# Mutating a minibinder against a DinB-like protein

The target is a DinB-like domain-containing protein from Chloroflexota.

Target sequence: MRKLEVLNLINEKWSQLHQAVGSIPNYIMDSPGTEGLWSTTDTLKHVAGWDEEVIEIVRTYIESGMKKEDAGAGQINDRLLKDRKDMDADHAWTHFQATHQSLISYLKSLPKHVFDSESYTGYWIGCLVPQHYKDHTQDLGTIIASL

Starting binder sequence: RRERFERLFDRVDSIFGRFARAGRLSRDLEDAFFDLKVRLVQAAGDEELFDKKFDEAEELIDEYEEEAGQ

Structure prediction before any mutation:
Amino acid sequence: MRKLEVLNLINEKWSQLHQAVGSIPNYIMDSPGTEGLWSTTDTLKHVAGWDEEVIEIVRTYIESGMKKEDAGAGQINDRLLKDRKDMDADHAWTHFQATHQSLISYLKSLPKHVFDSESYTGYWIGCLVPQHYKDHTQDLGTIIASL
Amino acid sequence: RRERFERLFDRVDSIFGRFARAGRLSRDLEDAFFDLKVRLVQAAGDEELFDKKFDEAEELIDEYEEEAGQ
């Protein structure tokens, strides 16, 4: 039941992040954190962007056998935020939910071996995706604590 | 190999939480740890590259763990 375990973990960690965002007052959504930390709105853009990146990484590998090049995450993050620079908080919130649904729908369509724990795709979807949501739940926790 | 990877992520979580509670969390720290995780995942399926990236990650985590304890 590896596929089901991974899908459940992704949904669990995403739901925790979704709840954390829901506890942040609307008037705080665009306020940047200290020490260069992202605002809640930018965090939503960043997470949504990575959900779409993971879809493309997995699809490209399945269709062509090509792995993502060894590139710095900072360059990717800059592009993802730049591509979404005009989204306000409401749009970022809707986008965050839509990309989660797209990711889950895509992953459900994939054969079970894509979820194997030692596979390239299994590391992306079973480790990085749920960890990424967990990390940003903690980021938002620092914002909440400063209120 | 997957278990080693998950334990490394647990260590990062612990350090991250300590910095957050101390009010020392920053964009630079988050970027460093996220980049570390992405590079490990990018190396998945190449045993030599993965082991090299894992060793580099452990060295960085050791440095931050020591810093968090001071």

All structures here, and every gain or loss in binding, are computed predictions that no measurement has confirmed.

## Step 1: F to W at position 9

What if F9, which lies in the binder's first helix against target C127 and Q131, becomes W?

The mutation is expected to enhance affinity, and this becomes the working design. W9 keeps both contacts, reaches target L128 and hydrogen-bonds to Q131. Its larger ring, with an NH donor, probably suits this partly polar patch.

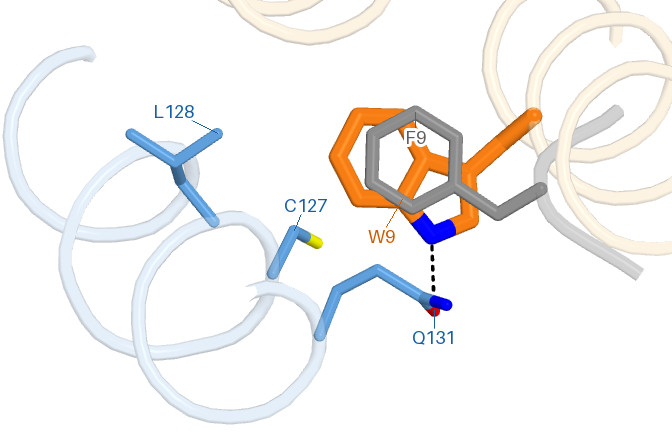
F to W at position 9, with the old side chain gray, the new one orange, and target C127, L128 and Q131 blue. These views use one predicted model apiece and draw its polar contacts as dashes; the description keeps to bonds found in a majority of the models.

## Step 2: R to H at position 2, F to Y at position 16

Binder R2 touches target S117, E118 and Y123, while binder F16 meets target D135 and Q138. How do H and Y compare?

Predicted affinity is about the same, so neither is kept. H2 hydrogen-bonds to target Y123 and Y16 to target D139, perhaps offsetting the lost S117 hydrogen bond and Q138 contact.

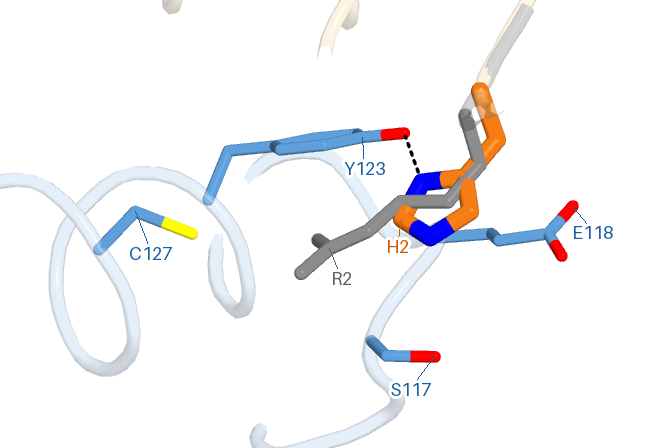
R to H at position 2, near target S117, E118 and Y123.

## Step 3: R to E at position 27, F to Y at position 34

In the binder's second helix, R27 contacts target E35, G36 and W38, and F34 contacts target W50, A73, N77 and H132. What do E and Y do here?

The pair is expected to reduce affinity greatly and is dropped. E27 hydrogen-bonds to W38 and shifts a backbone bond from E35 to G36. Y34 trades A73 and N77 for target L128. Either reversing a charge or burying a hydroxyl could be responsible.

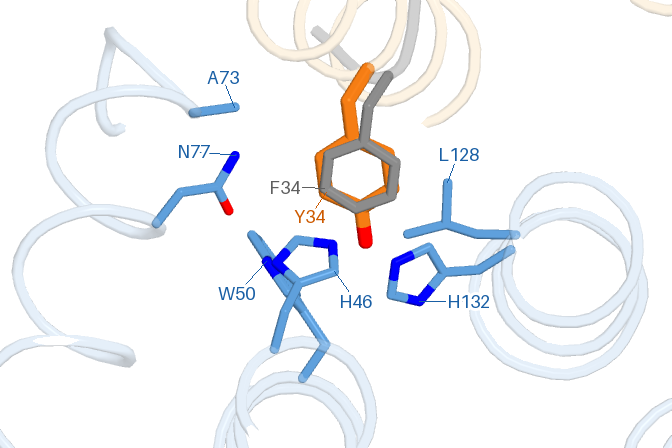
F to Y at position 34, among target W50, A73, L128 and H132.

## Step 4: D to P at position 31

Binder D31 only grazes target W38 and N77. What happens with P in its place?

This is expected to reduce affinity, so D31 stays. P31 brushes N77, while binder L25 and E30 lose contact with target D139 and L37, respectively. Proline lacks a backbone NH and may distort the second helix.

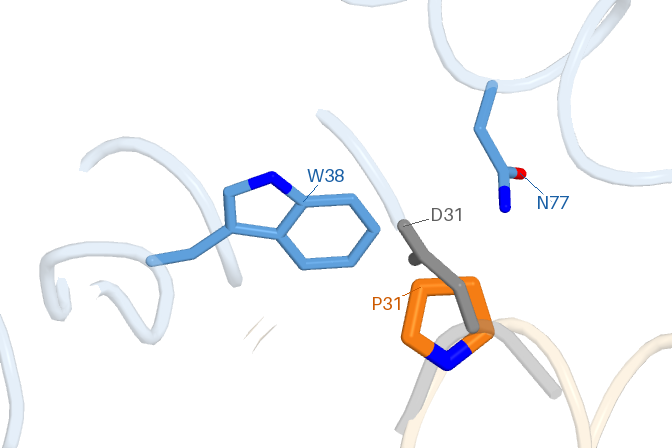
D to P at position 31, beside target W38 and N77.

## Step 5: V to I at position 41, G to A at position 45

Further along that helix, binder V41 rests against target Y123 and W124, and the backbone of binder G45 hydrogen-bonds to target K67. What if each gains a carbon, becoming I and A?

Together they are expected to enhance affinity, and both enter the working design. Keeping those contacts, I41 adds target L128 and A45 adds target Y120. Fuller nonpolar packing and alanine's preference for helices may both contribute.

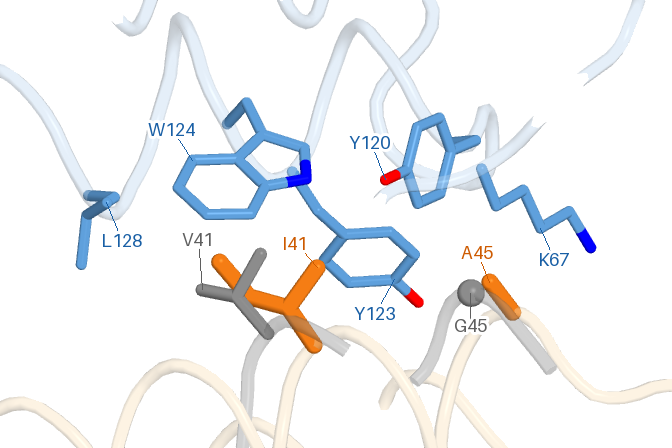
V to I at position 41 and G to A at position 45, with target K67, Y120, Y123, W124 and L128.

## Step 6: R to H at position 2

Binder R2 hydrogen-bonds to the target S117 backbone but lies near the target's own positively charged R2. What does H do alone?

No real change in affinity is expected, and R2 stays. H2 avoids the charge pairing and bonds to target Y123 instead, apparently an even trade.

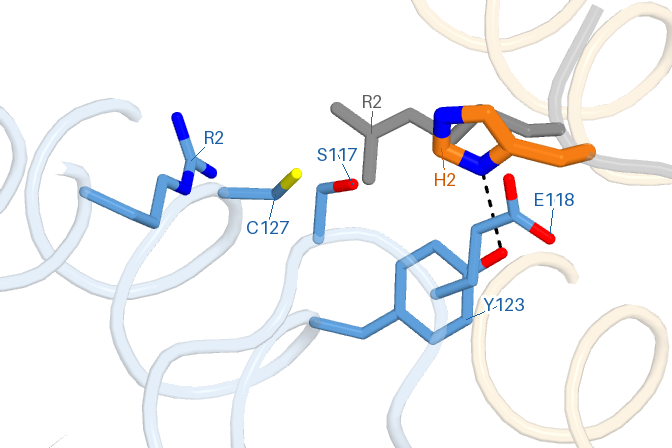
R to H at position 2, with target R2, S117, E118 and Y123.

## Step 7: R to S at position 2, S to Y at position 26

Binder R2 spans target S117, E118 and Y123, and S26 in the binder's loop touches target E35. What if the first shrinks to S and the second grows to Y?

Expected affinity holds level, and neither is adopted. S2 touches only E118, hydrogen-bonding to it, while Y26 finds no partner beyond E35. The new bond may compensate for lost packing.

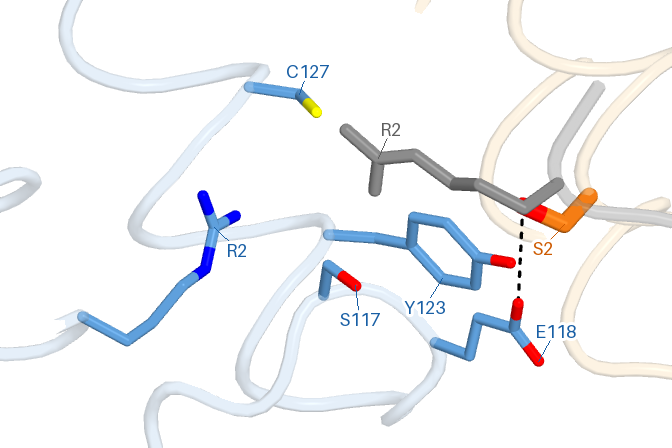
R to S at position 2, near target S117, E118 and Y123.

## Step 8: F to I at position 16

The ring of binder F16 leans on target D135. How does I fare there?

It is expected to reduce affinity and is discarded. I16 makes no lasting target contact, and binder L25 and R27 lose contacts too. The shorter, branched side chain probably cannot span the gap.

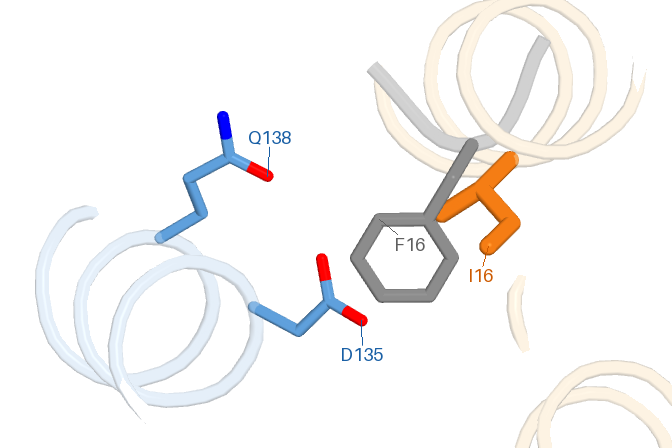
F to I at position 16, facing target D135 and Q138.

## Step 9: D to P at position 31, A to N at position 45

Binder D31 now hydrogen-bonds to target N77, and binder A45 contacts target K67 and Y120. What follows from P and N together?

Affinity is predicted to stay much the same, and the working design stands. P31 loses the hydrogen bond, while N45 adds target Y123. That gain may offset the proline, or proline may cost less here than in step 4.

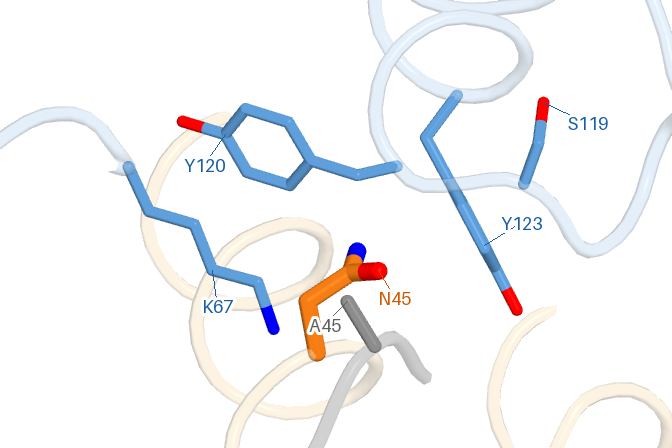
A to N at position 45, beside target K67, Y120 and Y123.

## Step 10: D to F at position 13

Binder D13 hydrogen-bonds to target Q131 and forms a salt bridge with K134, close to the target's acidic D135. What if it becomes F?

Reduced affinity is expected, so D13 remains. F13 lies against target K134, D135 and Q138, but both original polar links vanish, and binder W9 loses target C127 and L128. These losses likely outweigh any relief from repulsion.

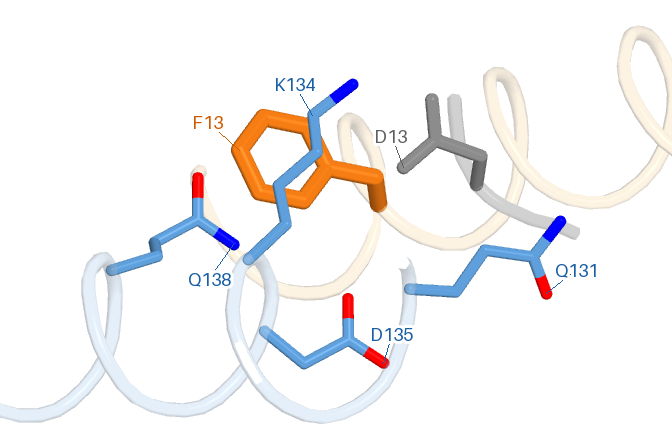
D to F at position 13, with target Q131, K134, D135 and Q138.

## Step 11: F to Y at position 16, R to I at position 27

Binder F16 touches target D135, while binder R27 contacts target E35, G36 and W38 and forms a salt bridge with D78. What comes of pairing Y with I?

This combination is expected to enhance affinity, and both are carried forward. Y16 adds a hydrogen bond to target D139. I27 gives up E35 and D78 but nestles against target G36, L37 and W38, a loop that may favor a nonpolar partner. Neither mutation is tested alone.

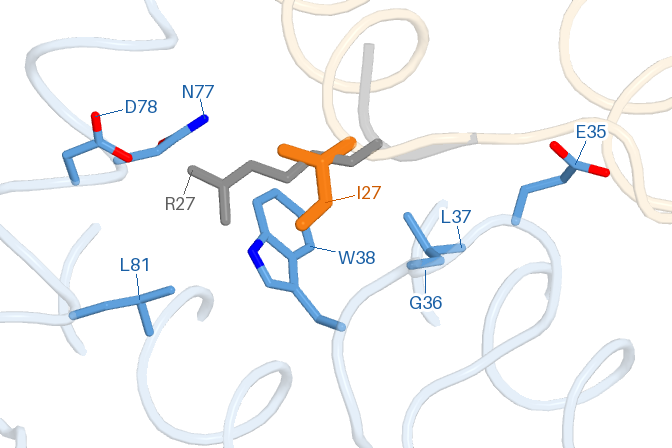
R to I at position 27, near target E35, G36, L37, W38 and D78.

## Step 12: I to R at position 27, F to M at position 34

Binder I27 lines that loop, and binder F34 sits among target W50, A73, L128 and H132. What if R returns and M replaces the ring?

The pair is expected to leave affinity about level and is not kept. R27 hydrogen-bonds to the target G36 backbone, and M34 retains all but L128. Flexible, nonpolar methionine may fill much the same space.

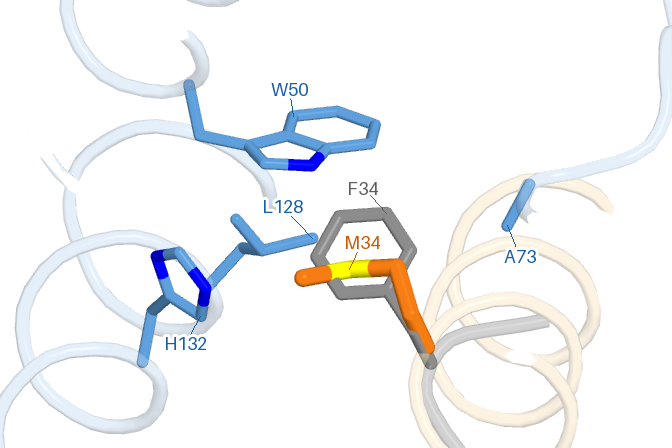
F to M at position 34, among target W50, A73, L128 and H132.

## Step 13: A to V at position 20, F to L at position 34

The backbone of binder A20 hydrogen-bonds to target T142, and binder F34 fills the site around target W50. How do V and L perform?

Little difference in affinity is predicted, so the working design is unchanged. V20 swaps the T142 bond for contact with target Q138, and L34 touches only target W50 and A73. The contacts do not explain why these losses cost so little.

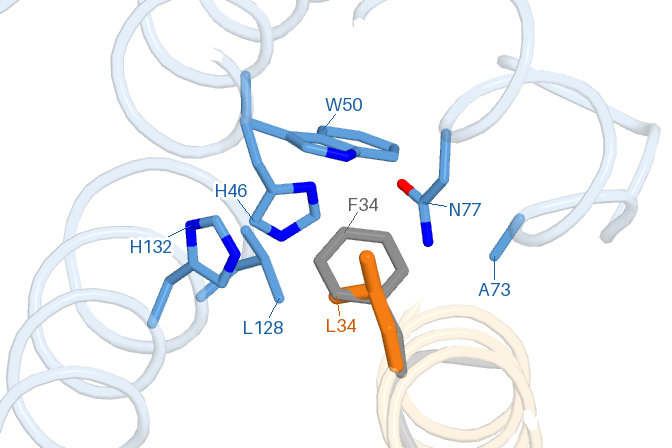
F to L at position 34, with target W50, A73, L128 and H132.

## Step 14: D to Y at position 13, L to H at position 25

Binder D13 engages target Q131 and K134, and L25 in the binder's loop touches target L37. What happens with Y and H?

A large reduction in affinity is expected, and both are dropped. Y13 touches K134 but loses the salt bridge and the Q131 bond, while H25 still meets L37. Lost polar links and a more polar neighbor for L37 may both matter.

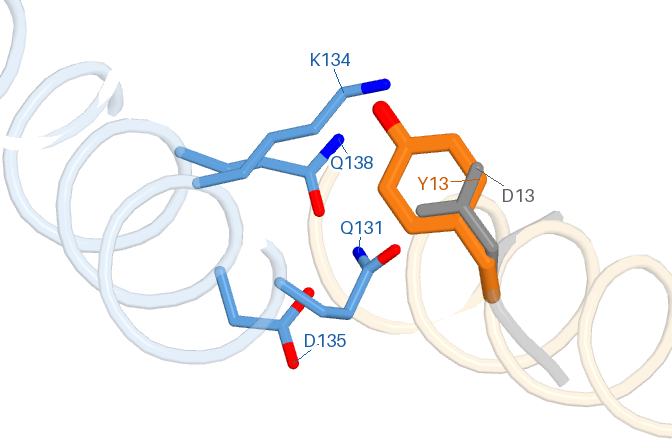
D to Y at position 13, near target Q131, K134 and D135.

## Step 15: G to S at position 17

Binder G17 scarcely reaches target Q138. What does S change?

Expected affinity is essentially unaltered, and G17 stays. S17 hydrogen-bonds to Q138, but that bond may simply replace one with water.

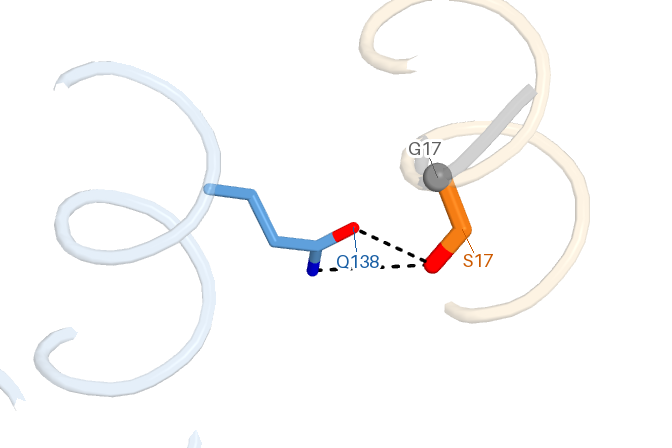
G to S at position 17, beside target Q138.

## Step 16: L to H at position 25, D to I at position 35

Binder L25 meets target L37, while binder D35 touches target G72 and hydrogen-bonds to the A73 backbone. What if they become H and I?

The mutations are expected to reduce affinity sharply and are set aside. H25 keeps L37, and I35 touches A73 without the bond. As in step 14, binder A20 loses its bond to target T142, which casts suspicion on the shared H25 without isolating it.

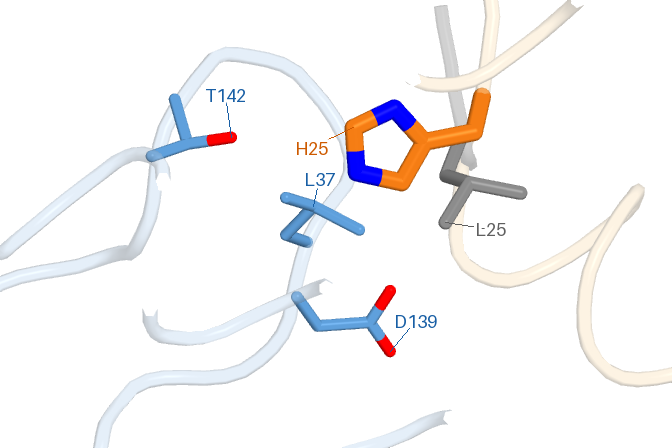
L to H at position 25, with target L37, D139 and T142.

## Step 17: R to H at position 2

Binder R2 still contacts target S117, E118 and Y123. How does H fare in the current working design?

Again no appreciable affinity change is expected, and R2 remains. H2 exchanges the S117 hydrogen bond for one to Y123, presumably of similar worth.

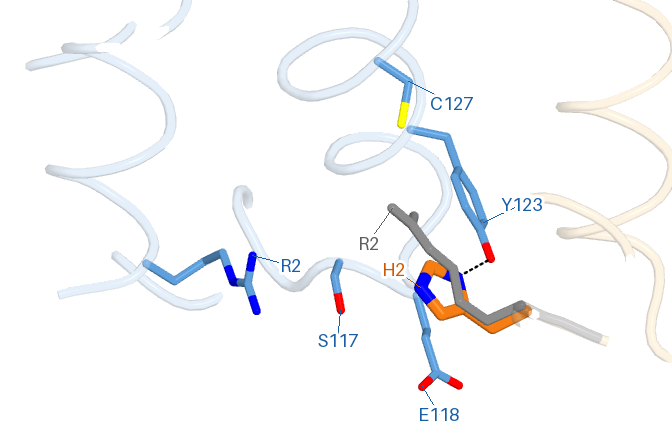
R to H at position 2, beside target R2, S117, E118 and Y123.

## What does this target want from a binder?

The best design carries W9, Y16, I27, I41 and A45, which together are expected to enhance affinity greatly over the start.

Final sequence: RRERFERLWDRVDSIYGRFARAGRLSIDLEDAFFDLKVRLIQAAADEELFDKKFDEAEELIDEYEEEAGQ

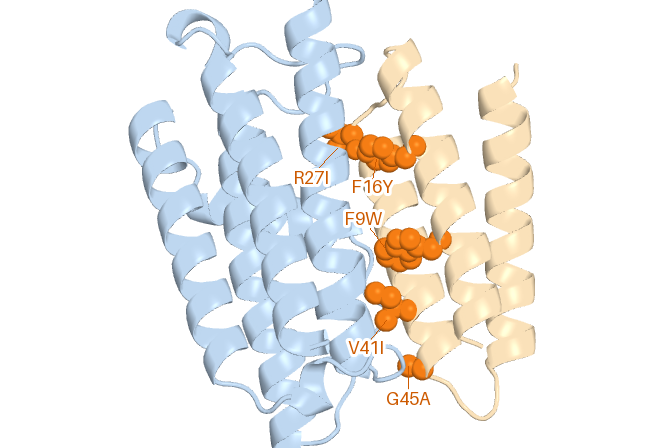
The final complex, with the target pale blue, the binder pale orange and the changed side chains as orange spheres.

On the binder's first helix, the predictions favor aromatics that also donate hydrogen bonds: W9 toward target Q131 and Y16 toward target D139. Between them, they favor acidic D13 opposite target K134.

On the second helix, they favor nonpolar side chains: I27 against target L37 and W38, F34 against target W50, and I41 and A45 against target Y120, Y123 and W124. M and L appear tolerated at position 34, though all this evidence comes from paired mutations. Binder D35 and K37 retain polar links to target A73 and D135, respectively, while position 2 accepts several polar residues.

The predictions argue against aromatics at binder position 13, I at 16 and, less consistently, P at 31. The largest predicted losses come from E27 with Y34, and from H25 with either Y13 or I35.